# Designing a nanobody against a Flavobacteriales thioredoxin

The target is thiol reductase thioredoxin from Flavobacteriales: MFVEANADDLKTKIEEHQKVMVQYGATWCGNCKITKPKFKRFSREHEDILFIYVDAEKYPESRQLANVSNLPTFASFKNGKLVEEAQGNKIETIEQVLNAIASN

The starting nanobody, numbered sequentially rather than by an antibody scheme, is: QVQLVESGGGSVQAGGSLRLSCAASGSISSFNELAWFRQAPGKGREGVAVIFNGETYYDAVKGRFTISQDNAKNTLYLQMNSLKPEDTAMYYCAALKIPPDRKDQGYSLNSFYWGQGTQVTVSS

Co-folded model of the target and the binder:
């Protein structure tokens, strides 16, 4: 399932869902526009994982749940805890972060 | 070394229009991304309009602003219509150049080249 965050509520989402996969982005982030379709595609293959796109400029409390120094940043959460994170726009970067929670 | 210089700011009554310009010292077509940001007093710098891969993107301006570029003049523009007092801010031109060997990396606001800004003040 894929959603775009419309509130600064990622902490609530990671508490409500066993597995959460996040792409952090921003309107100014060109590379985020490249990675977003790839991120959405993975959501259709993993119905047990909540995929969330979070604007890291608009939602500072959600941003603080991972180490978001550059965009795009991908982060995966399991049972309310950060499991893996990485920056960059390669599909392998998304897979690395996703596989940390998909195989558990 | 890239220099960006904004102009066209000023004071205007609500409902009015302004056109901001940003002159670049190098070829504007060489940048991967061109953008306008703004910063109101006491607030963070926010993206307003972006050109990336020939597409335009906007935030918080509801079709009132138009970003464009003129490659022959090495100039980026922001046409601002139906101005509101909440549009009062320092407006910055920004440009991002991604080296080919770093095209797969993440970027931050510090990765942009920045102009010095031009003030826009909208009175009610």
């Amino acid at each position: 399932m894929f959603v775009e965050a419309n509130a600064d509520d990622l902490k609530t989402k990671i508490e409500e869902h066993q597995k959460v996969m996040v792409q952090y982005g921003a309107t100014w982030c060109g590379n985020c526009k490249i990675t977003k379709p790839k991120f959405k595609r993975f959501s259709r293959e993993h119905e047990d994982i909540l995929f969330i796109y979070v604007d890291a400029e608009k939602y500072p409390e959600s941003r603080q749940l991972a180490n978001v120094s550059n965009l795009p940043t991908f982060a995966s959460f399991k049972n309310g805890k950060l499991v893996e994170e990485a920056q960059g726009n390669k599909i392998e970067t998304i897979e690395q972060v996703l596989n940390a929670i998909a195989s558990n | 070394q890239v220099q960006l210089v904004e102009s066209g700011g000023g004071s205007v009554q609500a409902g009015g229009s302004l056109r901001l310009s940003c002159a670049a010292s190098g070829s504007i077509s060489s940048f991967n991304e061109l953008a306008w940001f703004r910063q109101a007093p006491g607030k963070g710098r926010e993206g307003v309009a972006v050109i990336f891969n020939g597409e335009t993107y906007y935030d918080a301006v509801k079709g009132r602003f138009t970003i464009s570029q003129d490659n022959a003049k090495n100039t980026l523009y922001l046409q601002m219509n139906s101005l509101k007092p909440e549009d009062t801010a320092m407006y910055y031109c920004a440009a991002l150049k991604i080296p080919p060997d770093r095209k797969d990396q993440g970027y931050s606001l510090n990765s942009f080249y920045w102009g010095q800004g031009t003030q826009v003040t909208v009175s009610s």

Every structure and binding effect described here is a computed prediction, and none has been measured.

## V50H + F52Y + G106A

In the binder's CDR2, V50 rests on target W28 and F52 on target G30 and I34, while G106 in CDR3 grazes target N70, L71, P72 and G88. What happens when all three grow?

Predicted affinity falls, so the start remains the working design. H50 hydrogen-bonds to target T27 and K33, Y52 bonds to target N31, and A106 fits against target N70, L71 and Q87. These gains may not repay the loss of V50's packing on the tryptophan and of binder D59's salt bridge to target K58.

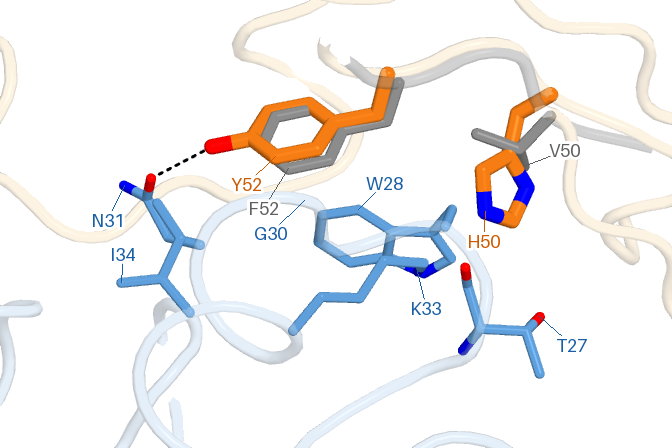
F52Y and V50H near target T27, W28, G30, N31, K33 and I34, with old side chains gray, new ones orange and target residues blue. These views use one predicted model apiece and draw its polar contacts as dashes; the description keeps to bonds found in a majority of the models.

## Y57F + S108M + L109Q

Binder Y57 lies against target K33, S108 skims target W28, S69 and N70, and L109 leans on that same tryptophan. How does this reshuffling of polar and oily groups fare?

Computed binding goes down sharply, and the candidate is dropped. M108 packs against target S69, N70 and L71, and Q109 bonds to target E57, but binder D59 loses its hydrogen bond to target T27. Glutamine may be a poorer neighbor for tryptophan than leucine.

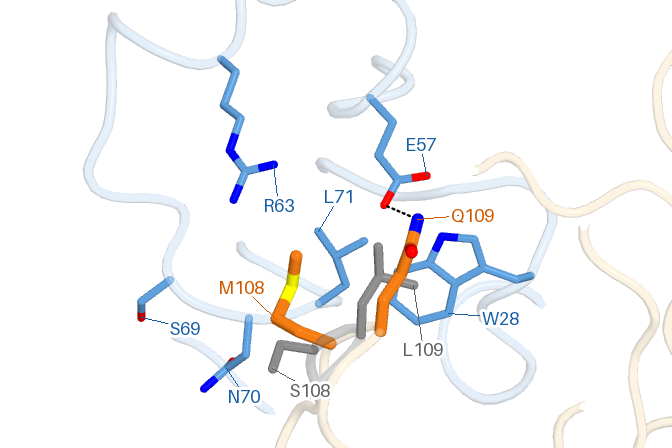
S108M and L109Q near target W28, E57, S69, N70 and L71.

## F52K + D59S + L109I

Binder F52 covers target G30 and I34, and L109 meets target W28. D59 bonds to target T27 and pairs with K58, though near the like-charged target D55. What does changing all three do?

The predicted loss is large, and the working design stays. No reliable bound structure emerges, so contacts cannot explain the result.

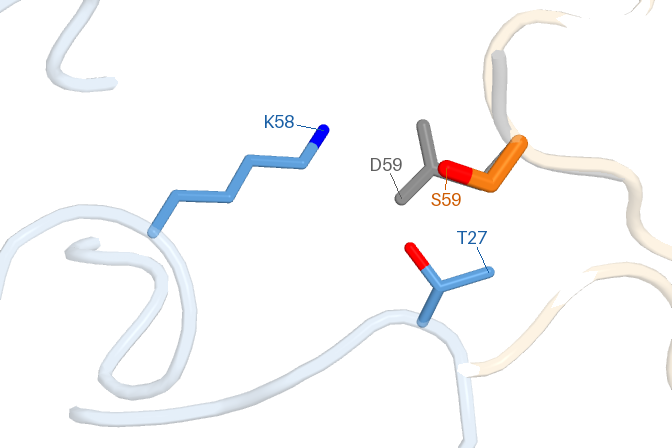
D59S near target T27 and K58.

## Y57W + G106L + S108D

Binder Y57 contacts target K33, while G106 and S108 only brush the region around target N70. What comes of more bulk and a negative charge?

This candidate is predicted to bind far more weakly and is set aside. L106 reaches target N70, but hydrogen bonds from binder D59 to target T27 and binder K103 to target N89 disappear. The leucine may push CDR3 out of position.

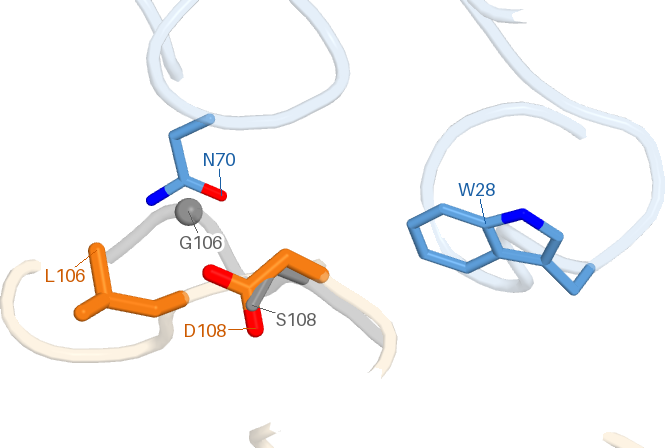
G106L and S108D near target W28 and N70.

## Y57F + D59V + Y107W

Binder Y57 meets target K33, D59 engages target T27 and K58, and Y107 bonds backbone to backbone with target L71. How does a more hydrophobic trio compare?

Predicted binding is greatly reduced, and nothing carries forward. F57 keeps its contact, while W107 holds the backbone bond and packs on target W28 and N31. V59 still touches target T27 but gives up aspartate's polar interactions, which may be part of the cost.

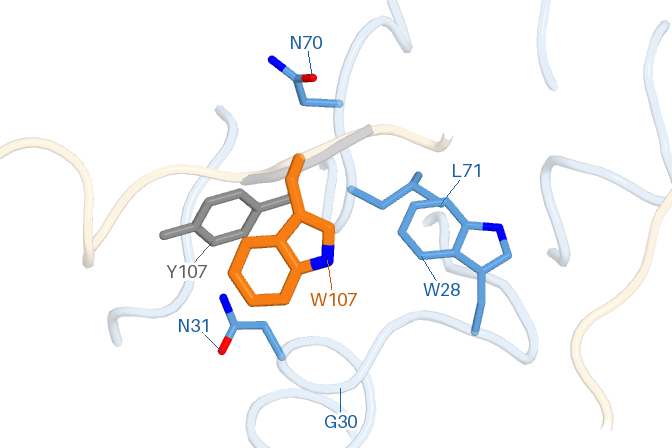
Y107W near target W28, G30, N31, N70 and L71.

## D104G + S108P

Binder D104 makes a backbone bond with target N89 and rests on K90, while S108 lightly touches target W28, S69 and N70. What if CDR3 becomes more flexible at one spot and stiffer at the other?

Predicted affinity falls steeply, and both mutations are discarded. The complex cannot be modelled with confidence, so a distorted loop is only a guess.

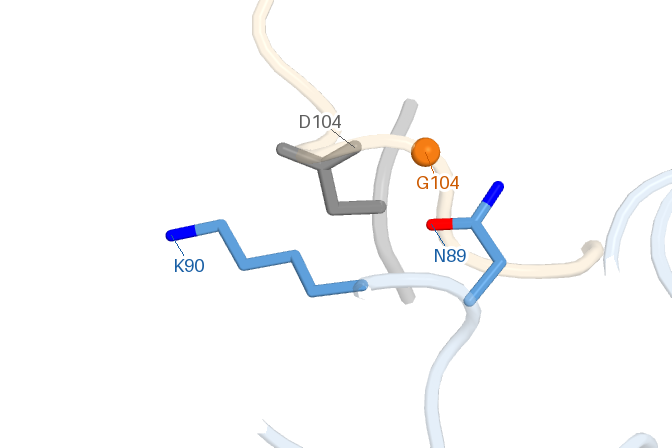
D104G near target N89 and K90.

## D59H + K103L

Binder D59 bonds to target T27 and sits near both K58 and D55 of the target. In CDR3, K103's backbone bonds to target N89. What follows from replacing both charged residues?

Predicted affinity rises, and this becomes the working design. H59 packs on target T27, giving up the hydrogen bond and salt bridge but also the like-charge pairing. L103's backbone now bonds to target N31.

Elsewhere, binder G47 bonds to target T27, F52 reaches target N31, and D104 forms a salt bridge with target K90. The interface may have settled more favorably, though neither mutation can take the credit alone.

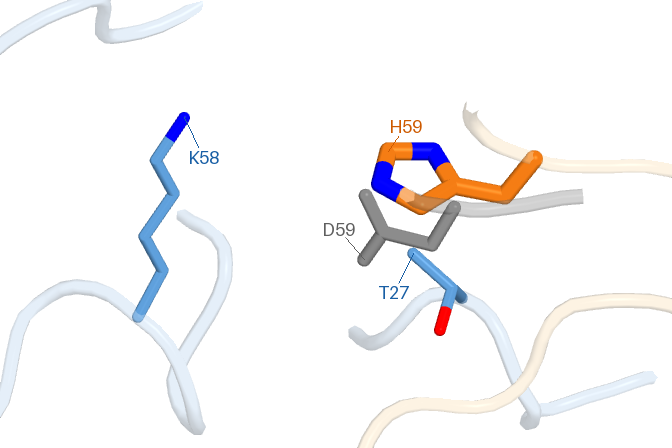
D59H near target T27 and K58.

## G106I + S108F + F112K

Binder G106 and S108 make only glancing contact around target N70, whereas F112 packs on target W28. What do two bulky residues and a lysine bring?

They bring a large predicted loss and are not kept. Without a trustworthy bound structure the cause is uncertain, though crowding and the loss of tryptophan's aromatic neighbor are both plausible.

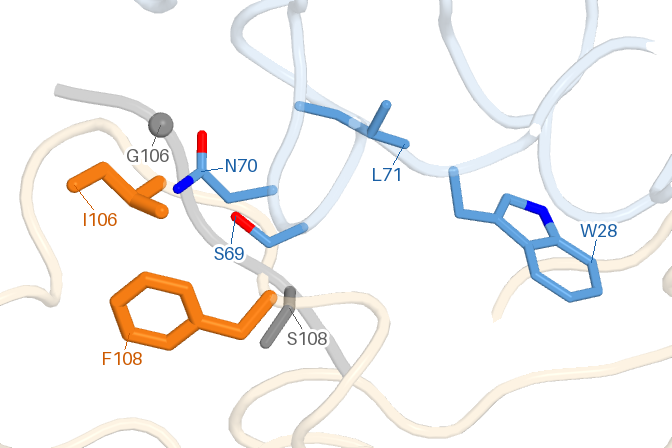
G106I and S108F near target W28, S69, N70 and L71.

## E33D + Y107L

In CDR1, binder E33 bonds to the backbone of target G30. Y107 in the working design packs on target W28 and N31 and bonds to the backbones of target G30, N31 and L71. What if both side chains shrink?

Computed binding drops a long way, leaving the working design in place. D33 loses its hydrogen bond, probably for lack of reach. L107 still meets target N31 and L71, but loses the W28 packing and the bonds to G30 and N31.

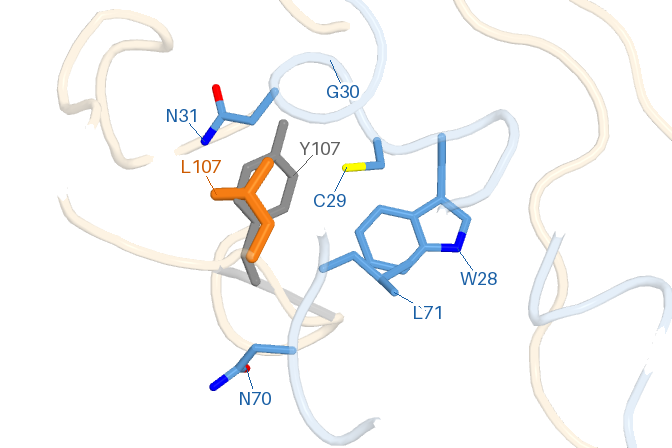
Y107L near target W28, C29, G30, N31, N70 and L71.

## H59Y + G106V

Binder H59 rests on target T27, and G106 grazes target N70, L71 and G88. How does enlarging both turn out?

The candidate is predicted to bind much more weakly and is rejected. Y59 adds hydrogen bonds to target T27 and K33, and V106 meets target N70. However, binder V50 leaves target W28 and D104 loses its backbone bond to target N89, suggesting that local gains disturb the wider fit.

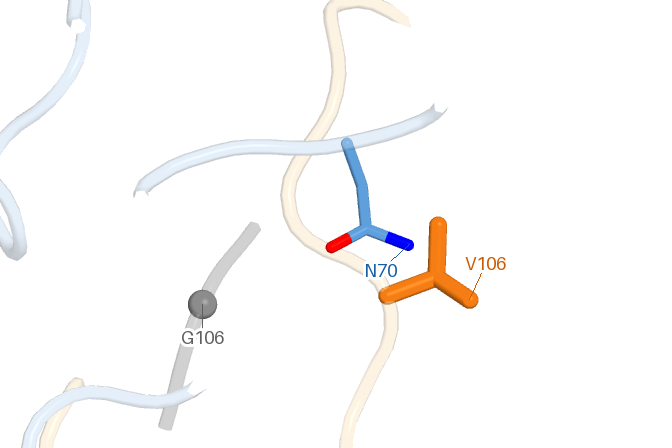
G106V beside target N70.

## F52L + S108D

Binder F52 spans target G30, N31 and I34, while S108 skims target W28, S69 and N70. What is the effect of removing a ring and adding an acid?

Predicted binding is heavily reduced, so neither mutation stays. L52 no longer packs on target N31, and D108 remains as loosely engaged as serine. A flat ring may cover the target's helix better, and the charge finds no partner.

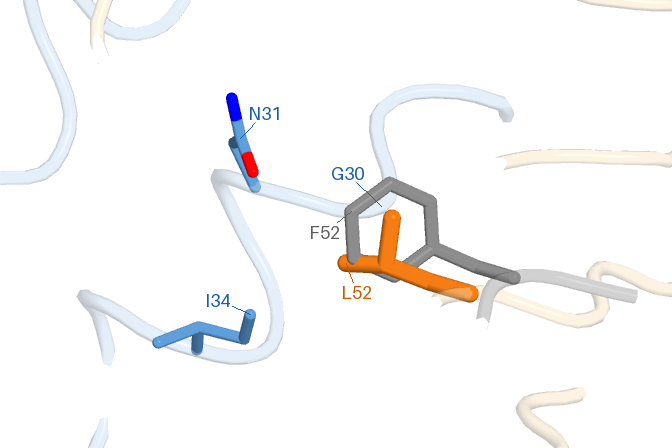
F52L near target G30, N31 and I34.

## F52M + Y57L

Binder F52 covers target G30, N31 and I34, with Y57 nearby on target K33. What happens when both aromatics give way to nonaromatic hydrophobic residues?

Predicted affinity falls substantially, and the rings are retained. L57 still touches target K33, but M52, like leucine before it, misses target N31. That fits a preference for a ring at 52, although such a small contact change hardly explains the whole loss.

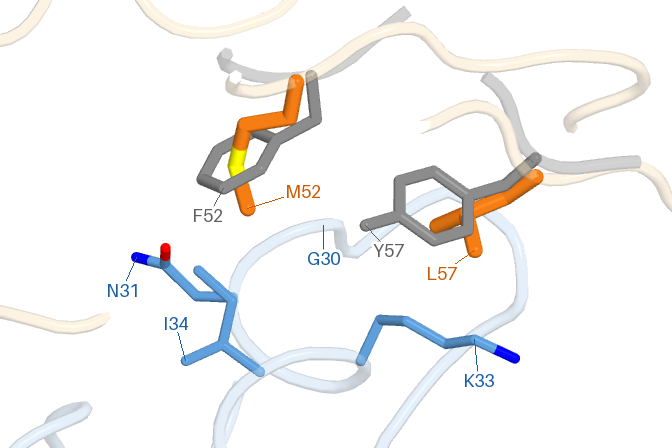
F52M and Y57L near target G30, N31, K33 and I34.

## E33S + H59S + S108R

Binder E33 bonds to target G30, H59 packs on target T27, and S108 brushes target W28, S69 and N70. Where do two serines and an arginine lead?

The result is a large predicted loss, and the working design stands. No dependable placement on the target is found, leaving the cause open.

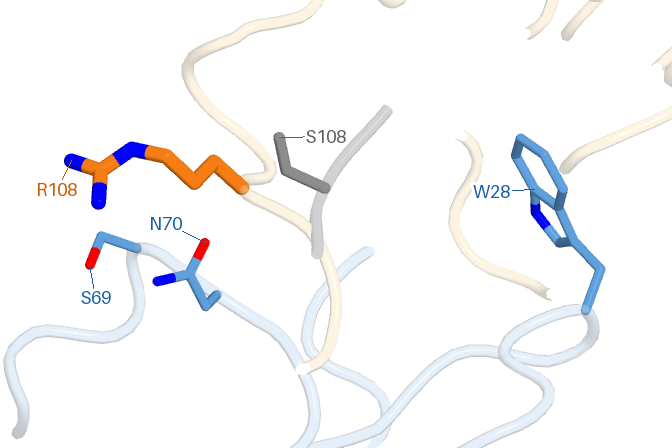
S108R near target W28, S69 and N70.

## Y57K + Y107D

Binder Y57 lies on target K33, and Y107 engages target W28, G30, N31 and L71. How do charges fare in place of these tyrosines?

Computed binding goes down markedly, and the pair is dropped. K57 sits near the like-charged target K36. D107 makes extensive contact, but binder G47 and D104 lose their backbone bonds to target T27 and N89, respectively. Repulsion and the cost of stripping water from aspartate may both contribute.

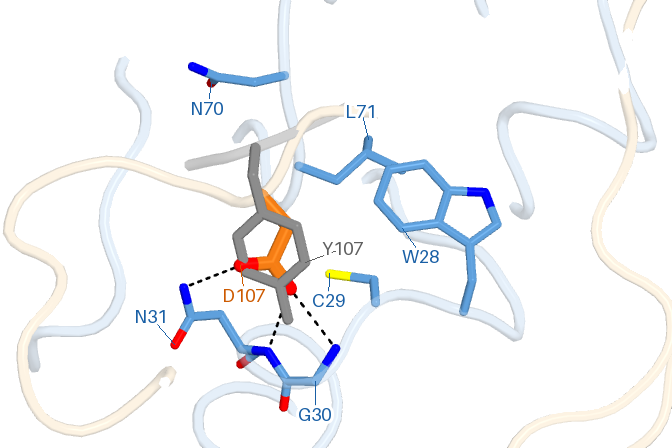
Y107D near target W28, C29, G30, N31, N70 and L71.

## Y57W + Y107L

Again the mutations fall on binder Y57, beside target K33, and Y107, against target W28 and N31. What if the first grows while the second shrinks?

Predicted binding is much reduced, so both tyrosines remain. W57 extends to target G30, but L107 keeps only the backbone bond to target L71, and binder V50 loses target W28. Leucine again seems unable to replace tyrosine's ring and hydroxyl.

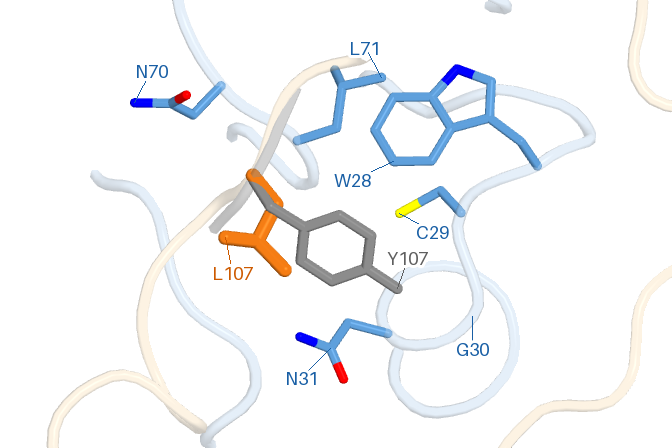
Y107L among target W28, C29, G30, N31, N70 and L71.

## Y57V + G106V + Y107R

Binder Y57 touches target K33, G106 grazes target N70, L71 and G88, and Y107 engages target W28, G30, N31 and L71. What do two valines and an arginine do here?

Predicted affinity falls sharply, and the candidate is abandoned. Its position on the target is too uncertain for contacts to offer an explanation.

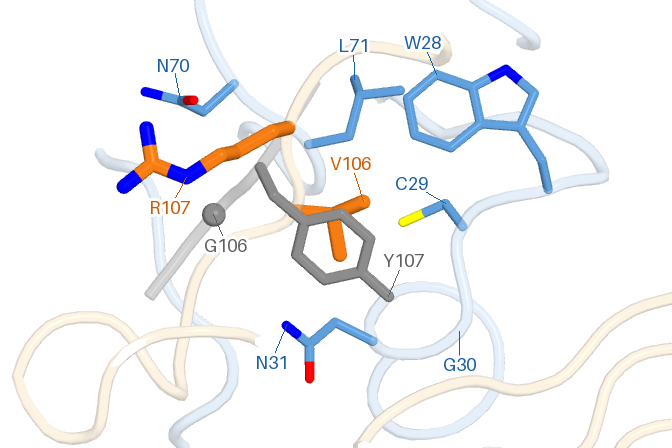
Y107R and G106V near target W28, G30, N31, N70 and L71.

## F52Y + D104E + S108N

Binder F52 covers target G30, N31 and I34, D104 engages target N89 and K90, and S108 skims target W28, S69 and N70. What comes of slightly extending each?

The candidate is predicted to bind more tightly and becomes the working design. Y52 keeps its packing and hydrogen-bonds to target N31. E104 preserves the backbone bond and salt bridge while adding packing on target N89, and N108 bonds to target N70 and the S69 backbone.

The gain probably comes from adding contacts without sacrificing established ones. No single mutation can be credited, and F52Y also appeared in an earlier predicted loss.

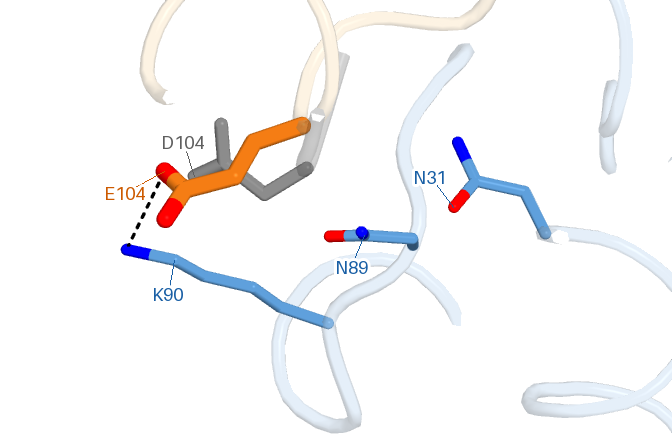
D104E near target N31, N89 and K90.

## What this target wants from a binder

The best design overall carries F52Y + D59H + K103L + D104E + S108N. It is predicted to bind more tightly than the start, with a confidently modelled interface.

Its sequence is: QVQLVESGGGSVQAGGSLRLSCAASGSISSFNELAWFRQAPGKGREGVAVIYNGETYYHAVKGRFTISQDNAKNTLYLQMNSLKPEDTAMYYCAALKIPPDRLEQGYNLNSFYWGQGTQVTVSS

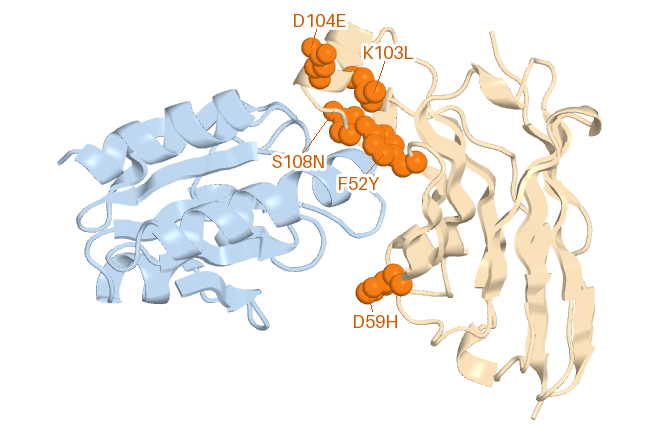
The final complex, with the target pale blue, the binder pale orange and side chains that differ from the start as orange spheres.

The predictions favor a hydrophobic cradle for target W28, built from binder F37, V50, Y107, L109 and F112. Along the target's helix, they favor a ring at binder 52 over G30, N31 and I34, tyrosine at 57 against K33, and glutamate at 33 to reach the G30 backbone. Histidine at binder 59 suits target T27, which also bonds to the binder's G47 backbone.

In CDR3, they favor backbone bonds from binder L103, E104 and Y107 to target N31, N89 and L71, respectively. An acid at 104 pairs with target K90, tyrosine at 107 combines packing with hydrogen bonding, and a modest, neutral amide at 108 reaches target S69 and N70.

The predictions disfavor enlarging binder G106, replacing Y57 or Y107, removing the ring at 52, putting polar residues in the cradle, and placing bulk, charge or proline at 108. Because mutations always came in groups, these preferences are inferences from combinations.